A glutamate on one of the target's helices sits at the heart of this site, with heavy-chain side chains gathered around it. A neighboring glutamate faces the light chain. The target is a putative small protein from bacteria, and the binder is an antibody Fv. The structures and outcomes here all come from computer predictions of the interface, and none is measured.

Target sequence: MGLTLNIPDSVIQGLRLPEGEIAQRLRTELAIALYSQGVLSLGKAAELAEKSRIMFGELVGERGIPRQYSEEDLAQDLSYARDE

Starting design: VH: QVQLQQSDAELVKPGASVKISCKASGYIFTFYLMHWAKQKPEQGLEWIGYINPRNDNTKYNEKFKGKATLTADKSSSTAYMQLNSLTSEDSAVYFCKRIFEGHWGQGTTLTVSS VL: DIQMTQSPASLSVSVGETVTITCRASENIKGYLAWYQQKQGKSPQLLVYADGSLGDGVPSRFSGSGSGTQYSLKINSLQSEDFGSYYCQHRFNNSGTFGGGTRLEIK

A model of the two together, with the target as the first chain:
Amino acid sequence: MGLTLNIPDSVIQGLRLPEGEIAQRLRTELAIALYSQGVLSLGKAAELAEKSRIMFGELVGERGIPRQYSEEDLAQDLSYARDE
Amino acid sequence: QVQLQQSDAELVKPGASVKISCKASGYIFTFYLMHWAKQKPEQGLEWIGYINPRNDNTKYNEKFKGKATLTADKSSSTAYMQLNSLTSEDSAVYFCKRIFEGHWGQGTTLTVSS
Amino acid sequence: DIQMTQSPASLSVSVGETVTITCRASENIKGYLAWYQQKQGKSPQLLVYADGSLGDGVPSRFSGSGSGTQYSLKINSLQSEDFGSYYCQHRFNNSGTFGGGTRLEIK
């Protein structure tokens, strides 16, 4: 079940972005903001941004936002170190 | 579409300095770090460092501290790398790159020759 | 300070073979590693991330995998255009150390 957000036309025009890029840019910036505030995990923020976990992690790193190290990330690392 | 356009090849004498430019287009320049790499003929790639164009923060590979100086000009969306006290060991192709989504400049060949 | 050890340094193989190239990091890089292909005289091109995500226009015969300190690039059914040099690069801490590279040559 998804959520639709209506952005007023005057706000969209103020963004000064190519029309085909507006939705993805807004989605990505929202994902970054929610991740940086600790509201979304890395995985959920990546899902919102429609990027892989690694791609989104690189993106936030390039923005200077510390990556959150979750217990899921630790469990995955421990599983790899023991045996895959 | 992201483009990184580097300045032309340089032929310089030992002891000189050179400044290589990297003009970015197709994205918001201040949103991403700009990285630089060196490649000597028949050798691998070496990471030199990055600059954050938003705040001018830099990070350097220890090997290049004192050799390379990274700067950026927000108004022209251009990153610069200055190489000082040039020797034959500095002869190489130098690349600027944006790590996110793997964008590279075309490379700038530097030849240091007496 | 993260060191990347890439192996092998070179391979001589025939079209149609399957190739595996590995990189080992000196510390856990949490999957933040990508692979590049470089043709002679050209800029490197992004191939694949460690999670298997492909770069733009990259054929699915390339696959990336690994976690922690150990990562692999696999090339299935090698094509003539796949000969060249391959590099890994970590991107864990905003630095970008490269592996030593692998030259892939026609047997």

HC and LC mark the binder's heavy and light chains, each numbered sequentially along the chain shown. The glutamates are target E62, which takes a hydrogen bond from HC H35, and target E58, which forms a salt bridge with LC R91. The starting design is our first running best, and each candidate is built on the running best and compared with it.

Introducing HC L33→H with LC K30→S, R91→N and N94→M sharply decreases predicted affinity. Originally, HC L33 lies against target E62, LC K30 rests on target Y69, and LC N94 hydrogen-bonds to the backbone of target G61. Losing the salt bridge from LC R91 may matter, but the candidate has no reliable pose, and the swaps cannot be judged separately.

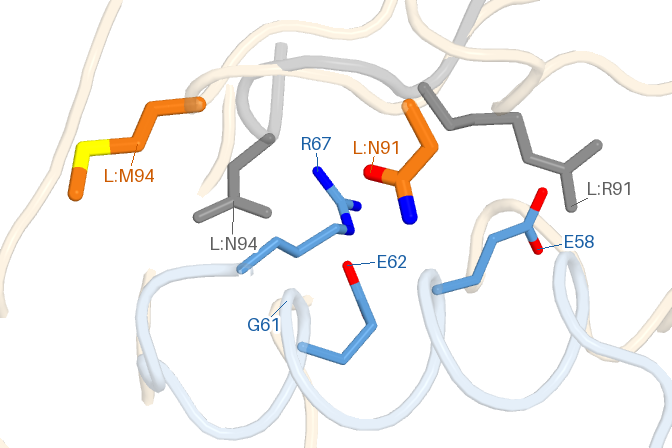
LC R91→N and N94→M are laid onto the earlier pose near target E58, G61, E62 and R67, with old side chains gray, new ones orange and target residues blue. Here and below, any dashes link polar atoms that lie close in one sampled model; the discussion ignores those that don't recur across predictions.

Note that HC L33→F with LC K30→Y, G31→N and D51→G is expected to weaken the complex greatly. LC G31 only grazes target I54, while LC D51 lies against it and hydrogen-bonds to target S52. Glycine has no side chain to do either job. The model settles on no clear placement, so the cause stays open.

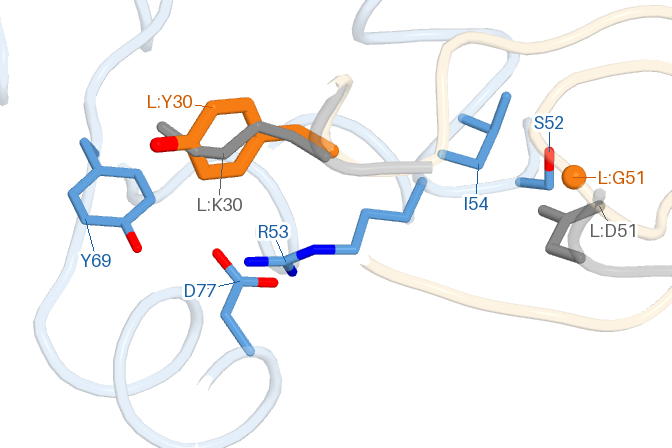
LC K30→Y and D51→G are laid onto the earlier pose near target S52, I54, Y69 and D77.

With HC I28→Q and F100→L plus LC D51→Y and R91→K, predicted binding suffers. HC L100 keeps the phenylalanine's contacts with target L59 and E62 and adds a backbone hydrogen bond to E62, but gives up target K51. LC K91 preserves the salt bridge, though not the backbone hydrogen bond to target R67. LC Y51 loses the bond to target S52, and HC Q28 makes no lasting contact. Around target E62, a salt bridge from HC R98 appears and the bond from HC H35 disappears.

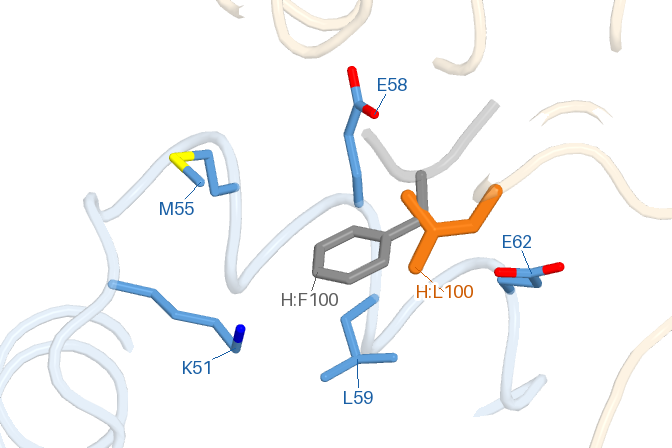
HC F100→L is shown with target K51, M55, E58, L59 and E62.

The bottom line on HC F31→V, Y32→F, L33→Y and F100→L is poorer predicted binding. In the running best, HC F31 leans on target R63 and hydrogen-bonds to it through the backbone, while HC Y32 and F100 cover target L59. Reshaping so much of this surface may spoil the fit, although no dependable pose emerges to show how.

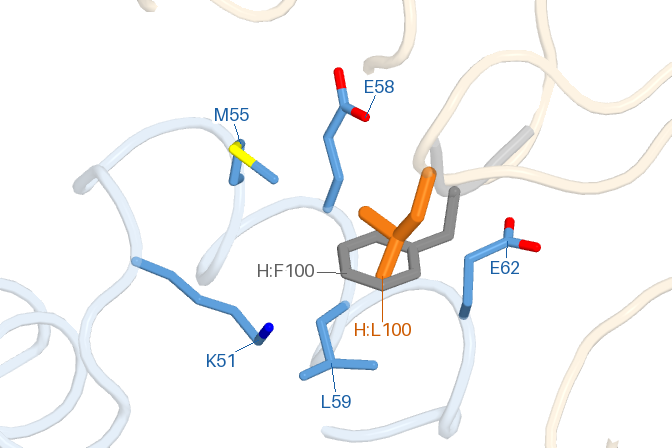
HC F100→L is laid onto the earlier pose beside target K51, M55, L59 and E62.

Where HC L33→G and LC Y32→H, Y49→D and F92→I are made together, modelled affinity slips. The binder shifts, and HC G33 meets target E62 through a backbone hydrogen bond as HC H35 lets go. LC H32 hydrogen-bonds to target E58 but loses the tyrosine's contacts with target G57 and R67. LC D49 retains target M55 while leaving I54 and E58, and LC I92 loses the backbone bond to target R67. The new polar contacts apparently do not repay what is lost.

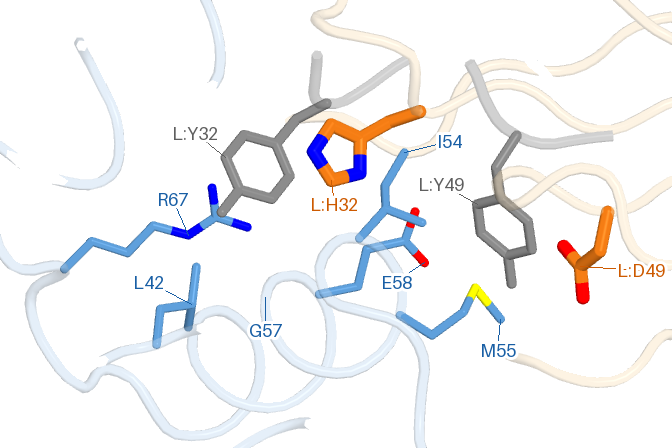
LC Y32→H and Y49→D are shown with target I54, M55, G57, E58 and R67.

My read on LC Y32→L is a large predicted loss in affinity. The tyrosine spreads across target I54, G57 and R67, and with leucine there is no convincing pose. This swap stands alone, so we can infer that hydrophobicity is not enough. A broad ring probably suits the flat patch that a glycine leaves on a helix.

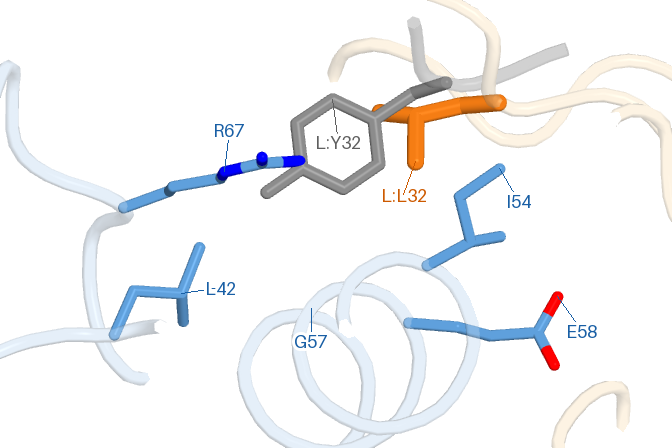
LC Y32→L is shown with target L42, I54, G57, E58 and R67.

Introducing LC R91→Q decreases computed affinity. Arginine lies along target E58, pairs with its charge and makes a backbone hydrogen bond to target R67. Glutamine is shorter and neutral, and the model cannot place this candidate with confidence. The missing salt bridge is a likely reason.

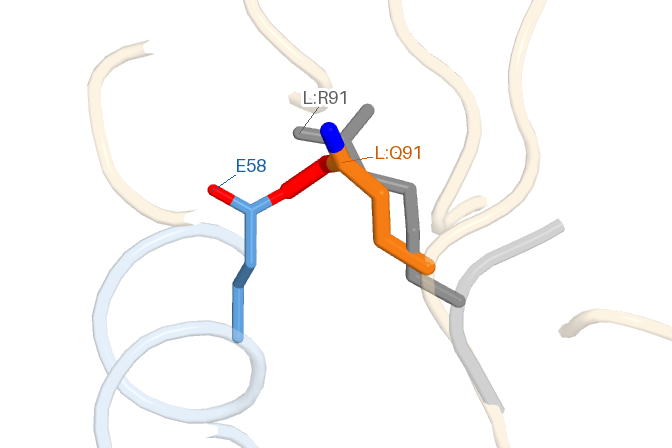
LC R91→Q is shown with target E58.

HC Y32→N is expected to weaken the complex. Tyrosine rests on target L59, whereas asparagine merely brushes target E62. A small polar side chain presumably covers too little of this helix face.

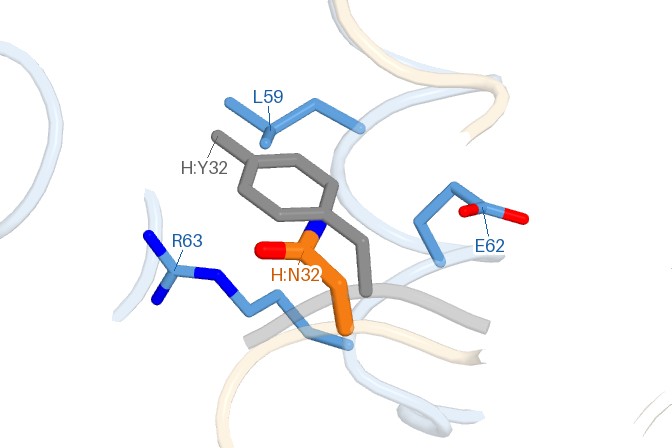
HC Y32→N is shown with target L59, E62 and R63.

As for HC F100→G with LC G31→E, R91→F and F92→G, predicted binding suffers. These swaps remove the ring over target L59 and the positive charge beside target E58, and put an acid near hydrophobic target I54. Any of these could hurt, but the pose is too uncertain to tell.

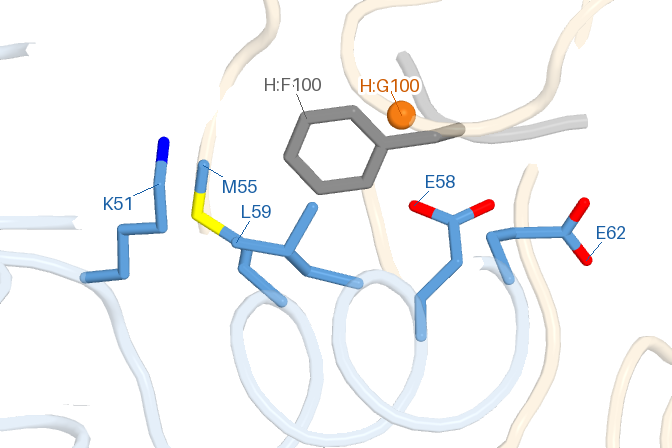
HC F100→G is shown with target K51, M55, E58, L59 and E62.

The bottom line on HC I99→N is improved predicted binding. Isoleucine can only rest against target E62, while asparagine keeps that contact and adds a hydrogen bond. An amide is a good partner for a carboxylate, which probably explains the gain. HC Y32 also reaches target E62, although HC F31 loses its backbone bond to target R63 and HC F100 leaves target K51. This candidate becomes the running best, and HC N99 carries forward.

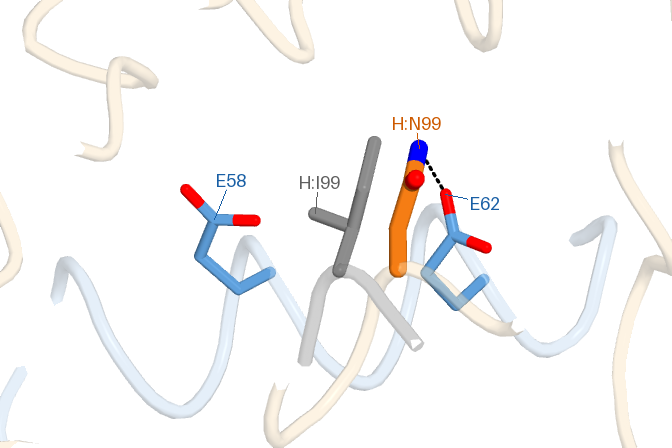
HC I99→N is shown with target E58 and E62.

Where LC F92→E is made, modelled affinity falls steeply. In the current running best the phenylalanine hardly meets target R67, and the glutamate candidate has no trustworthy pose. Contacts do not explain so large a loss. The ring may support its own loop, or the acid may sit poorly near target E58.

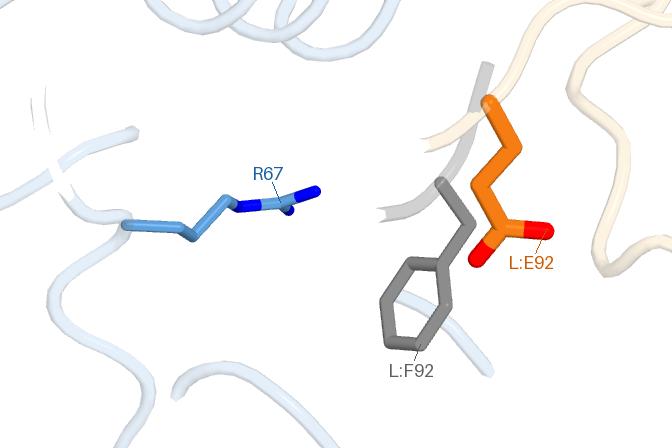
LC F92→E is shown with target R67.

My read on LC K30→Y is probably no real difference in predicted affinity. Lysine now forms a salt bridge with target D77, and tyrosine exchanges it for glancing contacts with target I54, Y69 and D77. That bridge therefore seems to be worth little, as is common at an exposed rim. The running best keeps its lysine.

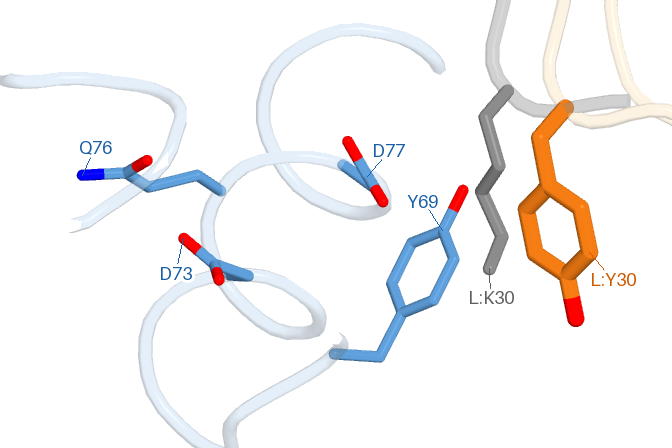
LC K30→Y is shown with target Y69, D73, Q76 and D77.

Introducing HC N99→Y decreases predicted affinity. Tyrosine still touches target E62, but the hydrogen bond goes, the binder shifts, and LC K30 parts from target D77. Like the original isoleucine, it offers contact without the bond, which suggests that this position favors a compact, well-placed donor.

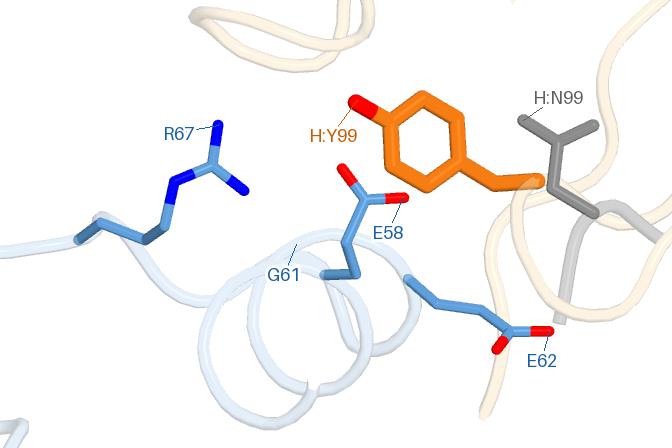
HC N99→Y is shown with target E58, G61, E62 and R67.

Note that HC F31→Y and Y32→R with LC N28→L and D51→N are expected to weaken the complex. HC Y31 restores the backbone bond to target R63, LC L28 finds target Y80, and LC N51 keeps target I54 but loses S52. HC R32 gives up the tyrosine's contacts with target L59, E62 and R63, and brings its positive charge close to that same arginine. Repulsion is a plausible cost, though it is not isolated, and LC R91 also loses its backbone bond to target R67.

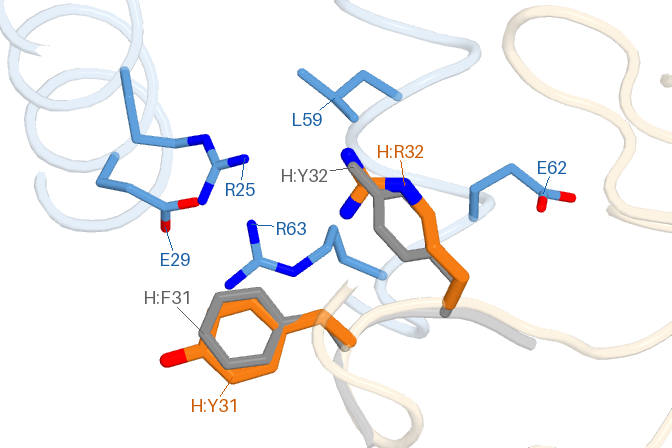
HC Y32→R and F31→Y are shown with target R25, E29, L59, E62 and R63.

With HC F100→W and LC D51→Q, S53→T and N93→D, predicted binding improves. Each new residue keeps its predecessor's main neighbors. HC W100 covers target E58, L59 and E62, LC T53 rests on target M55, LC D93 skims target R67, and LC Q51 stays on target I54 while dropping the bond to S52.

Nearby, LC A50 settles onto target I54 and M55 and makes a backbone hydrogen bond to E58. HC Y32 leaves target L59 and E62, and the salt bridge from LC K30 goes. The larger ring and the new LC A50 contacts may both help, but no swap can be credited alone. All four carry forward in the new running best.

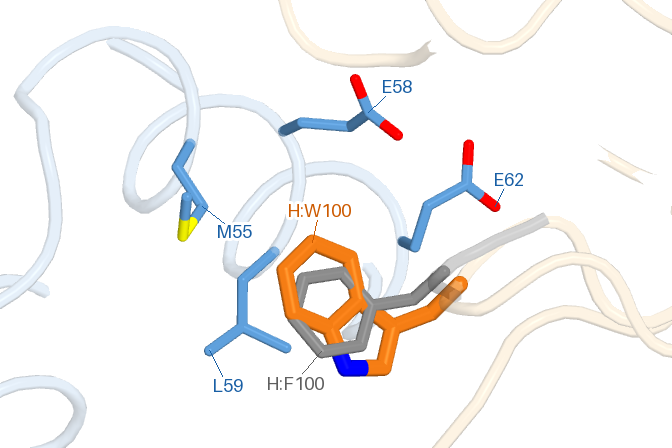
HC F100→W is shown with target M55, E58, L59 and E62.

The bottom line on LC N94→P is essentially unchanged predicted binding. Asparagine by now only grazes target G61 and E62, while proline sits against G61. In exchange, LC Y49 leaves target E58, and LC A50 and R91 lose their backbone bonds. The changes appear to cancel, and the running best keeps asparagine.

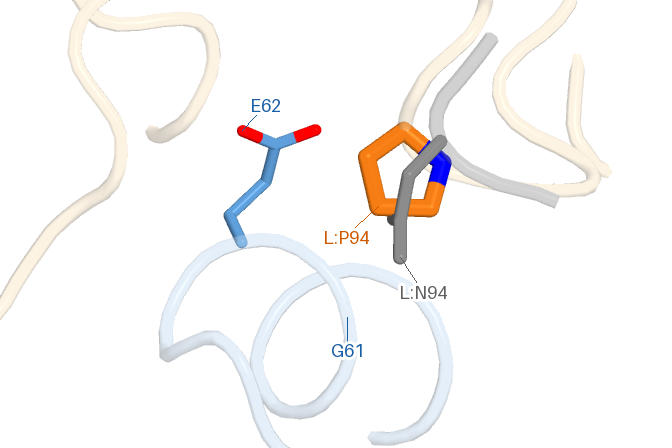
LC N94→P is shown with target G61 and E62.

Where HC W100→Y and E101→L join LC T53→V and R91→Q, computed affinity drops sharply. HC E101 has no stable contact to lose, but the other swaps shrink the ring over target L59, alter the contact with target M55 and remove the charge paired with target E58. No credible pose results. LC R91→Q is unfavorable alone in the starting design, so it is a natural suspect.

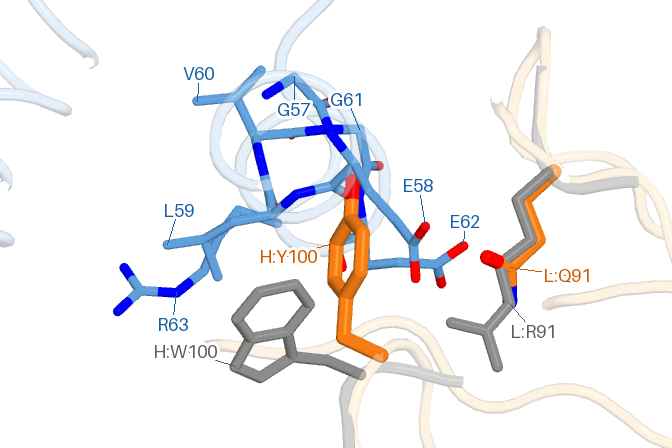
HC W100→Y and LC R91→Q are laid onto the earlier pose near target G57, E58, L59, G61 and E62.

The overall best carries HC I99→N and F100→W with LC D51→Q, S53→T and N93→D. It is predicted to bind far better than the starting design, with moderate confidence in the modelled interface.

Final design: VH: QVQLQQSDAELVKPGASVKISCKASGYIFTFYLMHWAKQKPEQGLEWIGYINPRNDNTKYNEKFKGKATLTADKSSSTAYMQLNSLTSEDSAVYFCKRNWEGHWGQGTTLTVSS VL: DIQMTQSPASLSVSVGETVTITCRASENIKGYLAWYQQKQGKSPQLLVYAQGTLGDGVPSRFSGSGSGTQYSLKINSLQSEDFGSYYCQHRFDNSGTFGGGTRLEIK

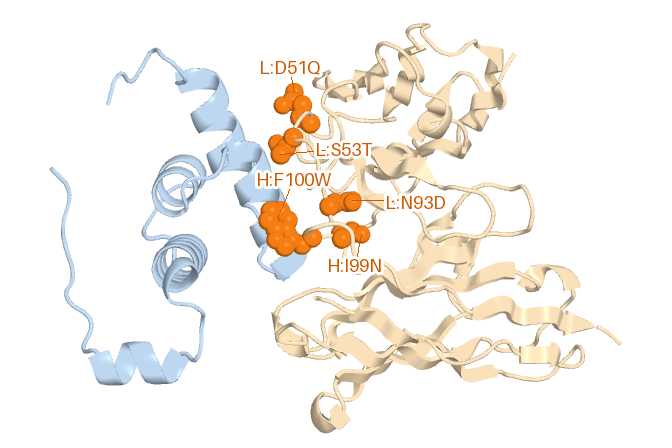
The whole final complex is shown with the target pale blue, the binder pale orange and side chains that differ from the start as orange spheres.

What does this target want? The predictions favor polar partners for its glutamates. Target E62 suits hydrogen-bond donors, a compact asparagine at HC 99 together with HC H35, while HC L33 adds packing and a backbone bond. Target E58 suits the long, positive arginine at LC 91.

Around these, the predictions favor aromatic cover, with LC Y32 across target I54, G57 and R67, and HC F31 and Y32 against target R63. A large ring at HC 100 covers target L59, and LC A50, Q51 and T53 meet the hydrophobic patch of target I54 and M55, though the tryptophan, glutamine and threonine are supported only as part of a group. LC 30 and 94 each tolerate the swap tested alone there.

The models argue against neutralizing LC R91, replacing LC Y32 with leucine or HC Y32 with asparagine, putting tyrosine at HC 99, and placing glutamate at LC 92. More tentatively, they also discourage a positive charge beside target R63.